# Substitutions in a minibinder against a myosin N-terminal SH3-like domain-containing protein

The target was a myosin N-terminal SH3-like domain-containing protein from Rhabditida.

Target sequence (possibly a single domain): MDHEKDPGWQFLRQSQAQLLAATTKKFDSKKNVWIPDNEEGFVAAEIKSTKGDQVTVVTAKGVEKVLKKDETQQMNPPKFEKTEDMANLTFLNDASVLHNLKQRYFSMMIYTYSGLFCVVINPYKRLPIYTESVCKMFIGRRRNEMPPHLFAVSDEAYRNMVNGE

Starting binder sequence: GKDRKLSEKQMRKFFRILIKKLFPGVDLSEEELEEIVDELVERIQNYRNGDFSDLDDFEIYSNIGDLKNVAFVFYIYFEIVLN

Co-folded model of the target and the binder:
Amino acid sequence: MDHEKDPGWQFLRQSQAQLLAATTKKFDSKKNVWIPDNEEGFVAAEIKSTKGDQVTVVTAKGVEKVLKKDETQQMNPPKFEKTEDMANLTFLNDASVLHNLKQRYFSMMIYTYSGLFCVVINPYKRLPIYTESVCKMFIGRRRNEMPPHLFAVSDEAYRNMVNGE
Amino acid sequence: GKDRKLSEKQMRKFFRILIKKLFPGVDLSEEELEEIVDELVERIQNYRNGDFSDLDDFEIYSNIGDLKNVAFVFYIYFEIVLN
């Protein structure tokens, strides 16, 4: 069955067209960093120059700042910003984790794995992801074959119970 | 398919495994774990009797989560899809 026809699928997995668009975006990991921000926690900035242990960066709003290099955090390429398991991020840091969760939440993808953890964010609305049709998609599937969902965790627990694991 | 409802003993075993998977590294006492399991079993028994009155919206607030979401997911998974 074509999962993409189910009305819940858009809230579980990023479309291949969206992922392809993100993969083809130009990105320089040496120039793009996260910097601390009092209001947002972290904001994106581009490194303009480096002098010793200090960097000069520019934010999207055109604000220049001089920071120590260790006050910046590495930014992942755009193709990772909606990653289903954050343990798979190239650069695992606080800014990247928060960004990943925010980007998934804006698409109402409320489940995200982080290694052994399953992170859930309250959408404050009803989503069509708890139907019999959606549940059937997860039966007998490996955790890495399907998007993050409580049904996947439940199926794994059932197999563990049956197998004595 | 066939009506293969889990016994209460099997249900409790499943929920203990599931709760440990949902909250890895959380140090729950045996008493705390059993209280969570008792609530989940009670919700399943209500659902089996057609009583879904505790479901207004299906929301999950954290990894510990709202136990009604966990119980409802179990009901769909075991009572509807697998059975």

The structures and binding effects described here, however plausible, were computed and not measured.

## Helix 4 and the preceding loop

Round 1 made the substitution Y77F in binder helix 4, where the tyrosine had touched target C135, I139 and Y158 and hydrogen-bonded to D155. The variant came out ahead in the prediction and became the incumbent, the design on which further substitutions were made. F77 lay against target T131, E132 and C135. The hydrogen bond was apparently dispensable, and losing the hydroxyl may have let the ring settle more easily among nonpolar groups.

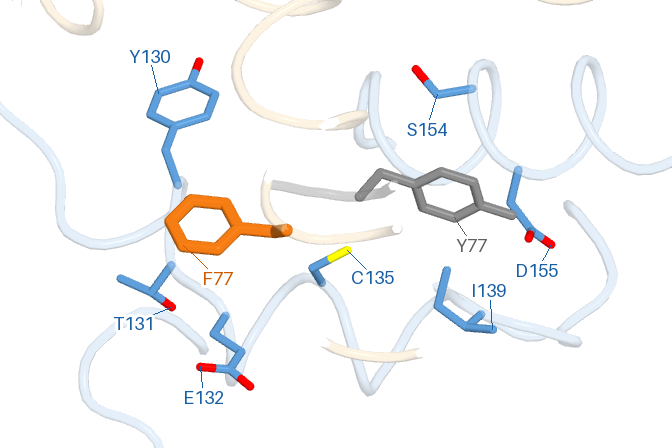
Y77F near target T131, E132, C135 and D155, with the old side chain gray, the new one orange and target residues blue. These views use one predicted model apiece and draw its polar contacts as dashes; the description keeps to bonds found in a majority of the models.

Round 2 combined I64P, at a loop position without stable target contact, with F74M in helix 4, where the ring had met target C135, F151, S154 and D155. The prediction put this pair far ahead, and both were kept. P64 rested on target V120, N122 and P123, and M74 on target L150 and S154. Proline may have stiffened the loop while flexible methionine eased the packing, although their contributions were not separated.

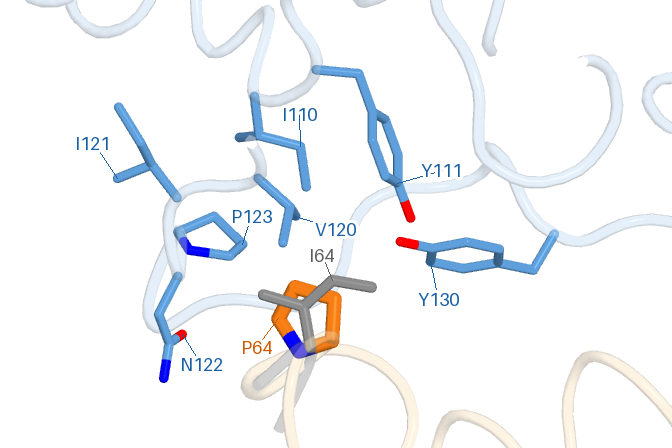
I64P beside target V120, N122 and P123.

## Contacts from helices 1, 3 and 4

In round 3, L18I changed a helix 1 contact with target V153 and A157, and V81Q a helix 4 contact with target I139 and Y158. The variant fell far behind the incumbent in the prediction. No reliable binding arrangement emerged; altered branching or a polar amide could have disturbed these hydrophobic contacts.

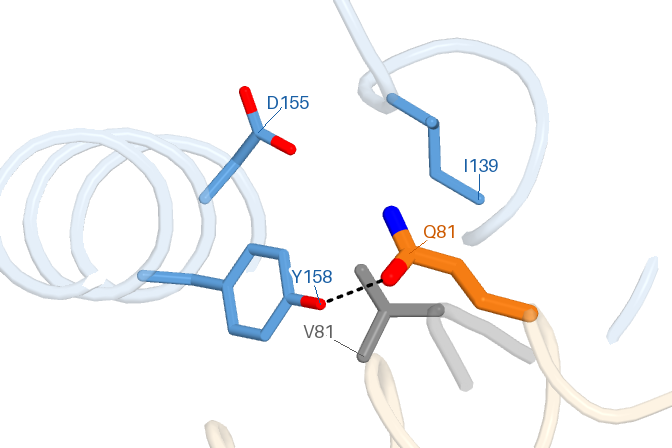
V81Q with target I139, D155 and Y158.

Round 4 introduced K21I, Y61F, N63D and V73N. Binder K21 had formed a salt bridge with target E156, Y61 had touched target R126 and Y130, N63 target N122, and V73 target Y130, L150 and F151. Together they came out far behind in the prediction. The binder could not be placed with confidence, and removal of the charge facing E156 was only one possible cause.

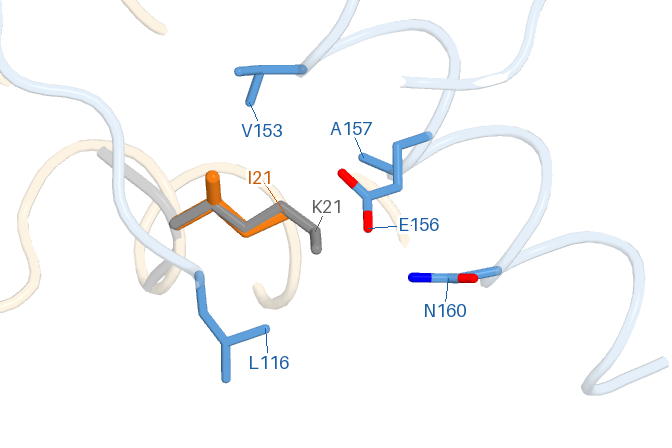
K21I near target V153, E156 and A157.

Round 5 tested Y61W alone, enlarging the helix 3 ring that lay against target R126 and Y130. It came out behind in the prediction. W61 kept both partners, but neighboring binder S62 lost its backbone hydrogen bond to target N122, suggesting that the bulkier ring displaced the adjacent chain.

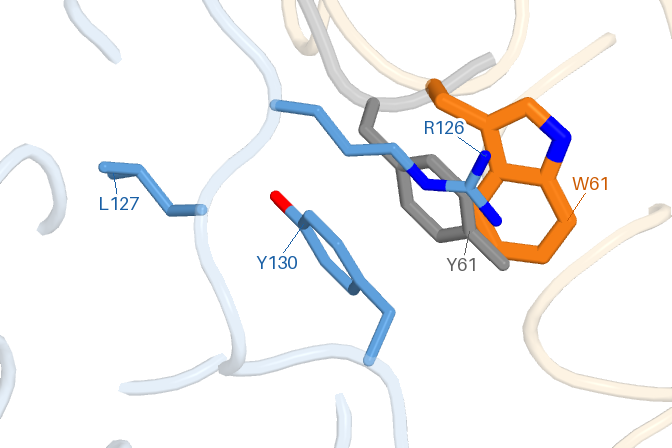
Y61W beside target R126, L127 and Y130.

Round 6 comprised K13N, F14A, F58M and N63S. In helix 1, K13 had hydrogen-bonded to the backbone of target M161, and F14 had covered target S154, A157, Y158 and M161. Binder F58 and N63 had met target K125 and N122, respectively. The prediction left this variant far behind. The binder adopted a different pose, with M58 on target Y130 and the other three new residues lacking stable contacts, perhaps because helix 1 had lost its anchor.

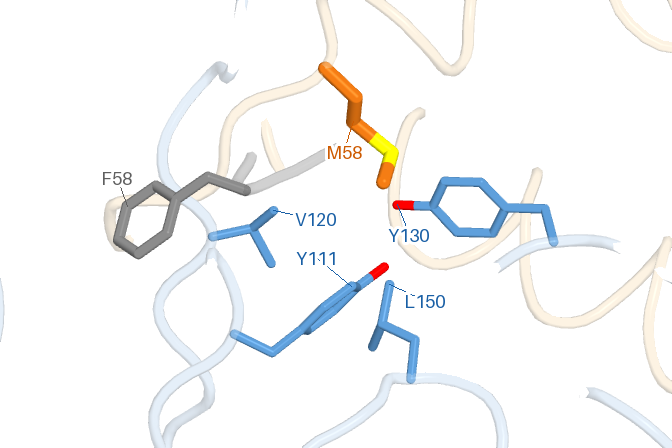
F58M near target Y111, V120, Y130 and L150, with the old binder superimposed on the new pose.

Round 7 made only F14P, replacing the ring that spanned target S154, A157, Y158 and M161. This design landed far behind in the prediction, with no dependable pose. Proline probably both removed packing surface and distorted helix 1.

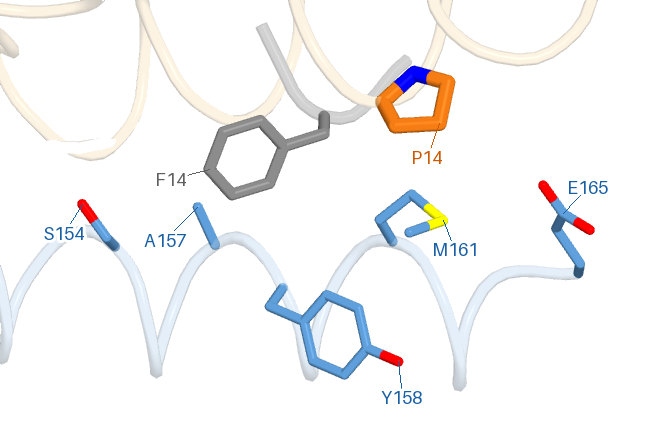
F14P, overlaid on the earlier pose, with target S154, A157, Y158 and M161.

Round 8 brought together L18V, Y61F, P64A and I80Y. On the target, the leucine had contacted V153 and A157, the tyrosine R126 and Y130, the proline V120, N122 and P123, and the isoleucine E132, C135 and K136. The combination came out far behind in the prediction. Each new residue kept only part of its predecessor's footprint, with A64, for example, reaching just target V120. Looser packing at several sites was a plausible explanation.

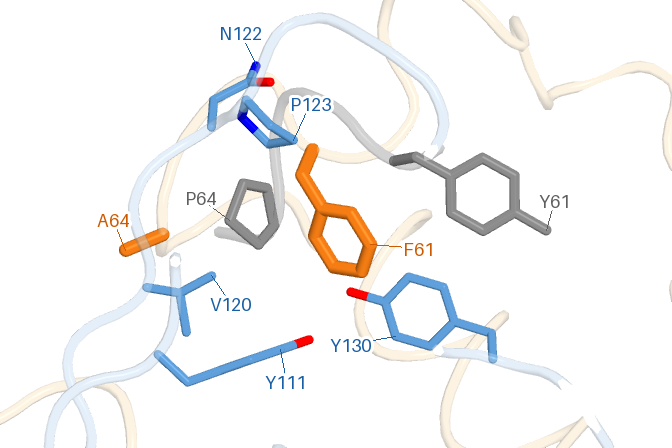
P64A and Y61F near target V120, N122, P123 and Y130, with the old binder superimposed on the new pose.

Round 9 applied F14I, I17T, I76V and V81I. Binder F14 and I17 had shared target A157 and M161, I76 had grazed target Y130, and V81 had met target I139 and Y158. In the prediction, the variant trailed far behind and had no well-defined pose. The β-branched replacements in helix 1 may have weakened both the helix and its packing.

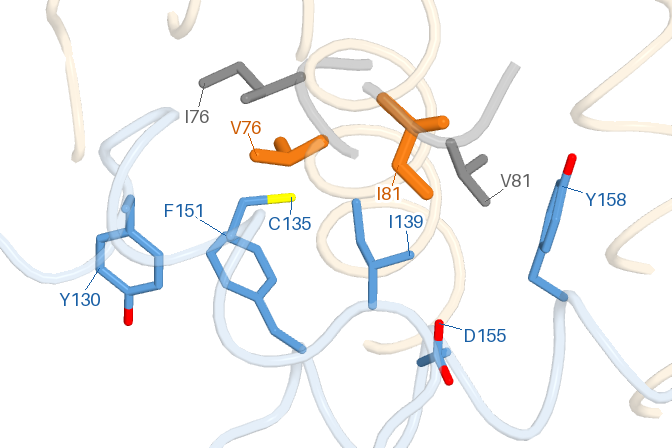
V81I and I76V with target Y130, I139, F151 and Y158.

In round 10, F14E alone put a carboxylate in place of the ring facing target S154, A157, Y158 and M161. It came out far behind in the prediction. No trustworthy complex was obtained, consistent with the cost of burying a charge against a largely nonpolar patch.

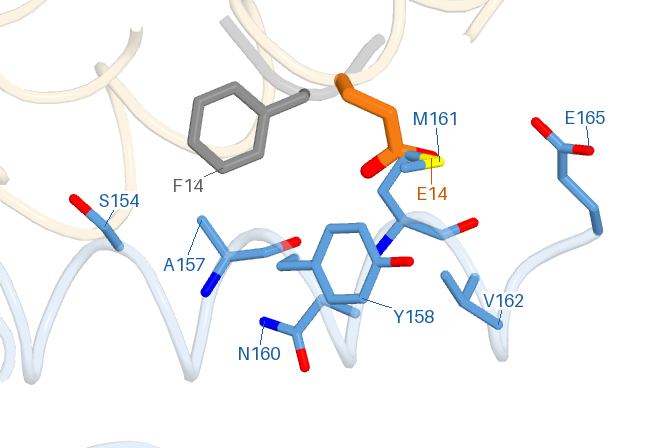
F14E, overlaid on the earlier pose, with target A157, Y158, M161 and E165.

Round 11 made D57S in helix 3, where the aspartate had only brushed target R126. The prediction placed it behind the incumbent. S57 made no lasting contact, and the pose shifted, separating binder Y61 from target R126 and binder P64 from target N122. Even a loose attraction to the arginine may therefore have helped orient the binder.

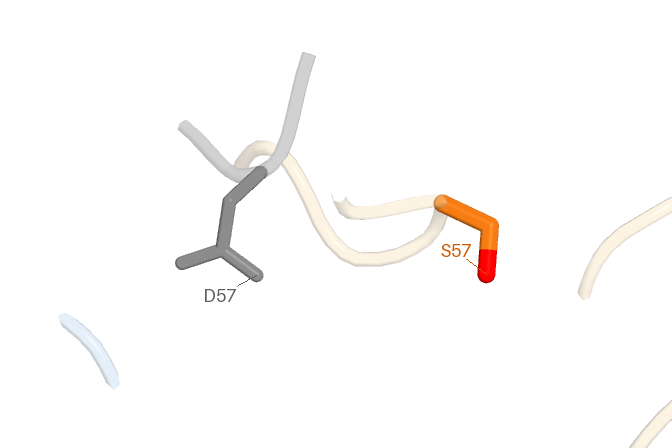
D57S with the old binder superimposed on the new pose and no target residue near enough to draw.

Round 12 combined K13L, Y61H, F77H and V81I. On the target, the lysine had bonded to the M161 backbone, the tyrosine had met R126 and Y130, and the valine I139 and Y158. Binder F77 by then sat among target C135, I139, F151, S154, D155 and Y158. The set fell far behind in the prediction. Its placement was too uncertain to assign contacts, though the smaller, more polar histidines may have packed poorly.

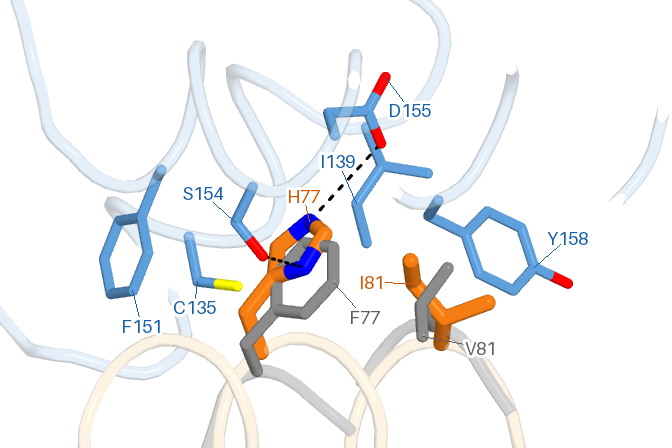
F77H and V81I near target C135, I139, F151 and Y158.

## Helices 4 and 1 along target L150 to M161

Round 13 introduced V70Y in helix 4 and N83R at the binder's C terminus, where neither original residue had consistently touched the target. The pair came out ahead in the prediction and was carried forward. Y70 reached target L150, whereas R83 had no stable partner. Added packing by the larger ring was a possible reason, but neither substitution was tested alone.

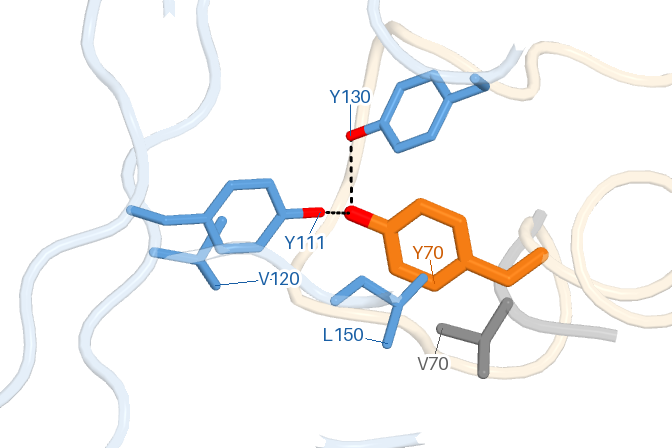
V70Y with target Y111, V120, Y130 and L150.

Round 14 tested F77H by itself, changing the ring surrounded by target C135, I139, F151, S154, D155 and Y158. The variant ended far behind the new incumbent in the prediction. H77 hydrogen-bonded to the backbone of target Y130 and retained only F151 of the former partners. Together with round 1, this suggested that the site preferred a nonpolar ring to one offering a hydrogen bond.

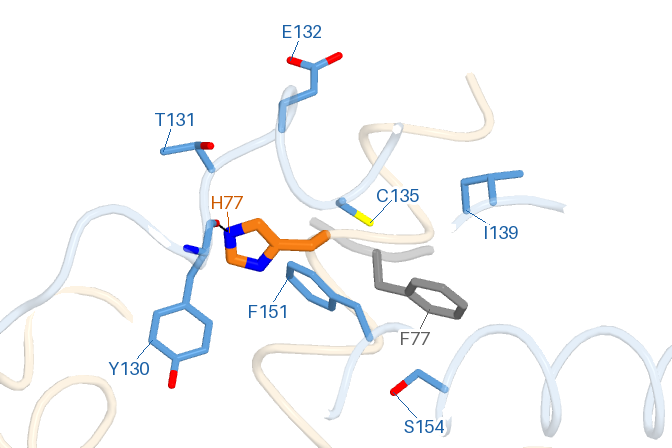
F77H near target Y130, C135, I139 and F151.

Round 15 made K21R, V73Q, I76R and V81L. On the target, the lysine had paired with E156 and touched V153 and A157, and the isoleucine had skimmed Y130 and E132. Binder V73 had met target Y130, L150 and F151, and V81 target I139 and Y158. This variant moved ahead in the prediction and became the incumbent. R21 kept the salt bridge and added a backbone-to-backbone hydrogen bond with target C118. Q73 stayed on target Y130 and L150, L81 kept the valine's partners, and R76 made no persistent contact. Some packing was lost elsewhere, so the contacts did not clearly explain the gain.

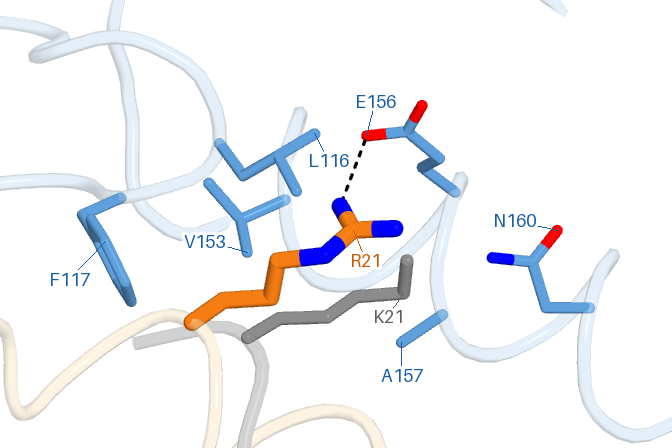
K21R beside target F117, V153 and E156.

Round 16 comprised F14S, P64S, F78Y and L81M. Binder F14 had lain on target S154, A157 and Y158, and P64 on target N122 and P123. Target Y158 had also been touched lightly by binder F78 and, along with target I139, by binder L81. The result came out behind in the prediction. S14 touched only target M161, the S64 backbone bonded to target N122, and M81 kept the leucine's partners. Y78 packed against target S154 and Y158 and hydrogen-bonded to the S154 backbone. This may have partly replaced F14, since the setback was smaller than in other variants lacking that ring.

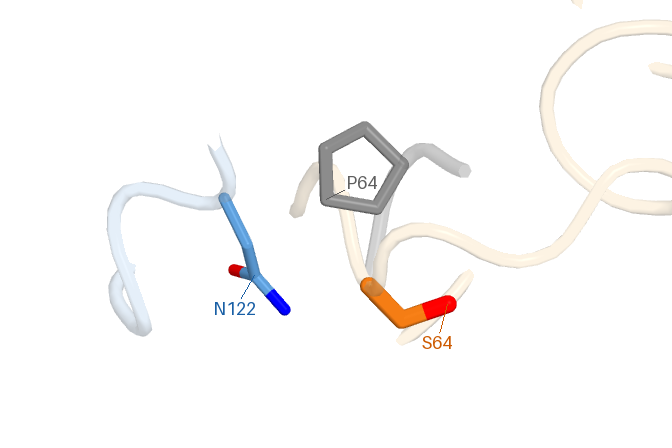
P64S beside target N122, with the old binder superimposed on the new pose.

Round 17 applied F14E, L22V, N63Q and M74K. On the target, the phenylalanine had covered S154, A157 and Y158, the leucine L150, the asparagine N122, and the methionine L150 and S154. The prediction put the variant far behind, without a credible pose. F14E alone had caused a similar loss earlier, and a lysine facing target L150 may have added to the difficulty.

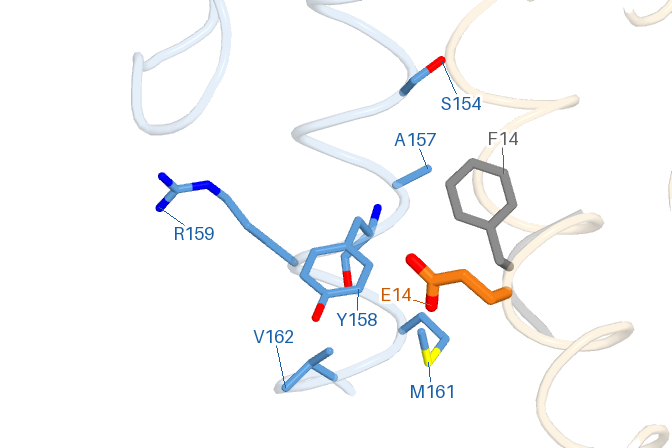
F14E, overlaid on the earlier pose, with target S154, A157, Y158 and M161.

## The whole interface

The best design was the incumbent from round 15, which came out far ahead of the starting binder in the prediction. It carried K21R, I64P, V70Y, V73Q, F74M, I76R, Y77F, V81L and N83R.

Final binder sequence: GKDRKLSEKQMRKFFRILIKRLFPGVDLSEEELEEIVDELVERIQNYRNGDFSDLDDFEIYSNPGDLKNYAFQMYRFFEILLR

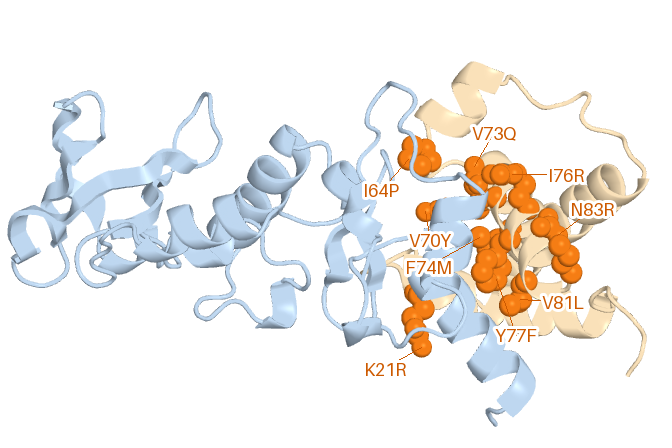
The final complex, with the target pale blue, the binder pale orange and side chains differing from the start as orange spheres.

The predictions favored a binder built around two nonpolar aromatic rings: F14 against target S154, A157 and Y158, and F77 against target C135 and F151. Hydrophobic binder residues I17, L18, L22, M74, I80 and L81 extended this surface, with Y70 on target L150 and the loop proline P64 on target N122 and P123. At the edges, the favored design placed a positive residue at binder position 21 opposite target E156, and an aspartate at 57 and a tyrosine at 61 by target R126. Apart from Y77F, the retained substitutions were supported only in groups.

The single substitutions argued for avoiding proline or glutamate at binder position 14, a polar ring at 77, tryptophan at 61 and loss of the acid at 57. At position 77 in particular, the predictions favored nonpolar packing over an added hydrogen bond.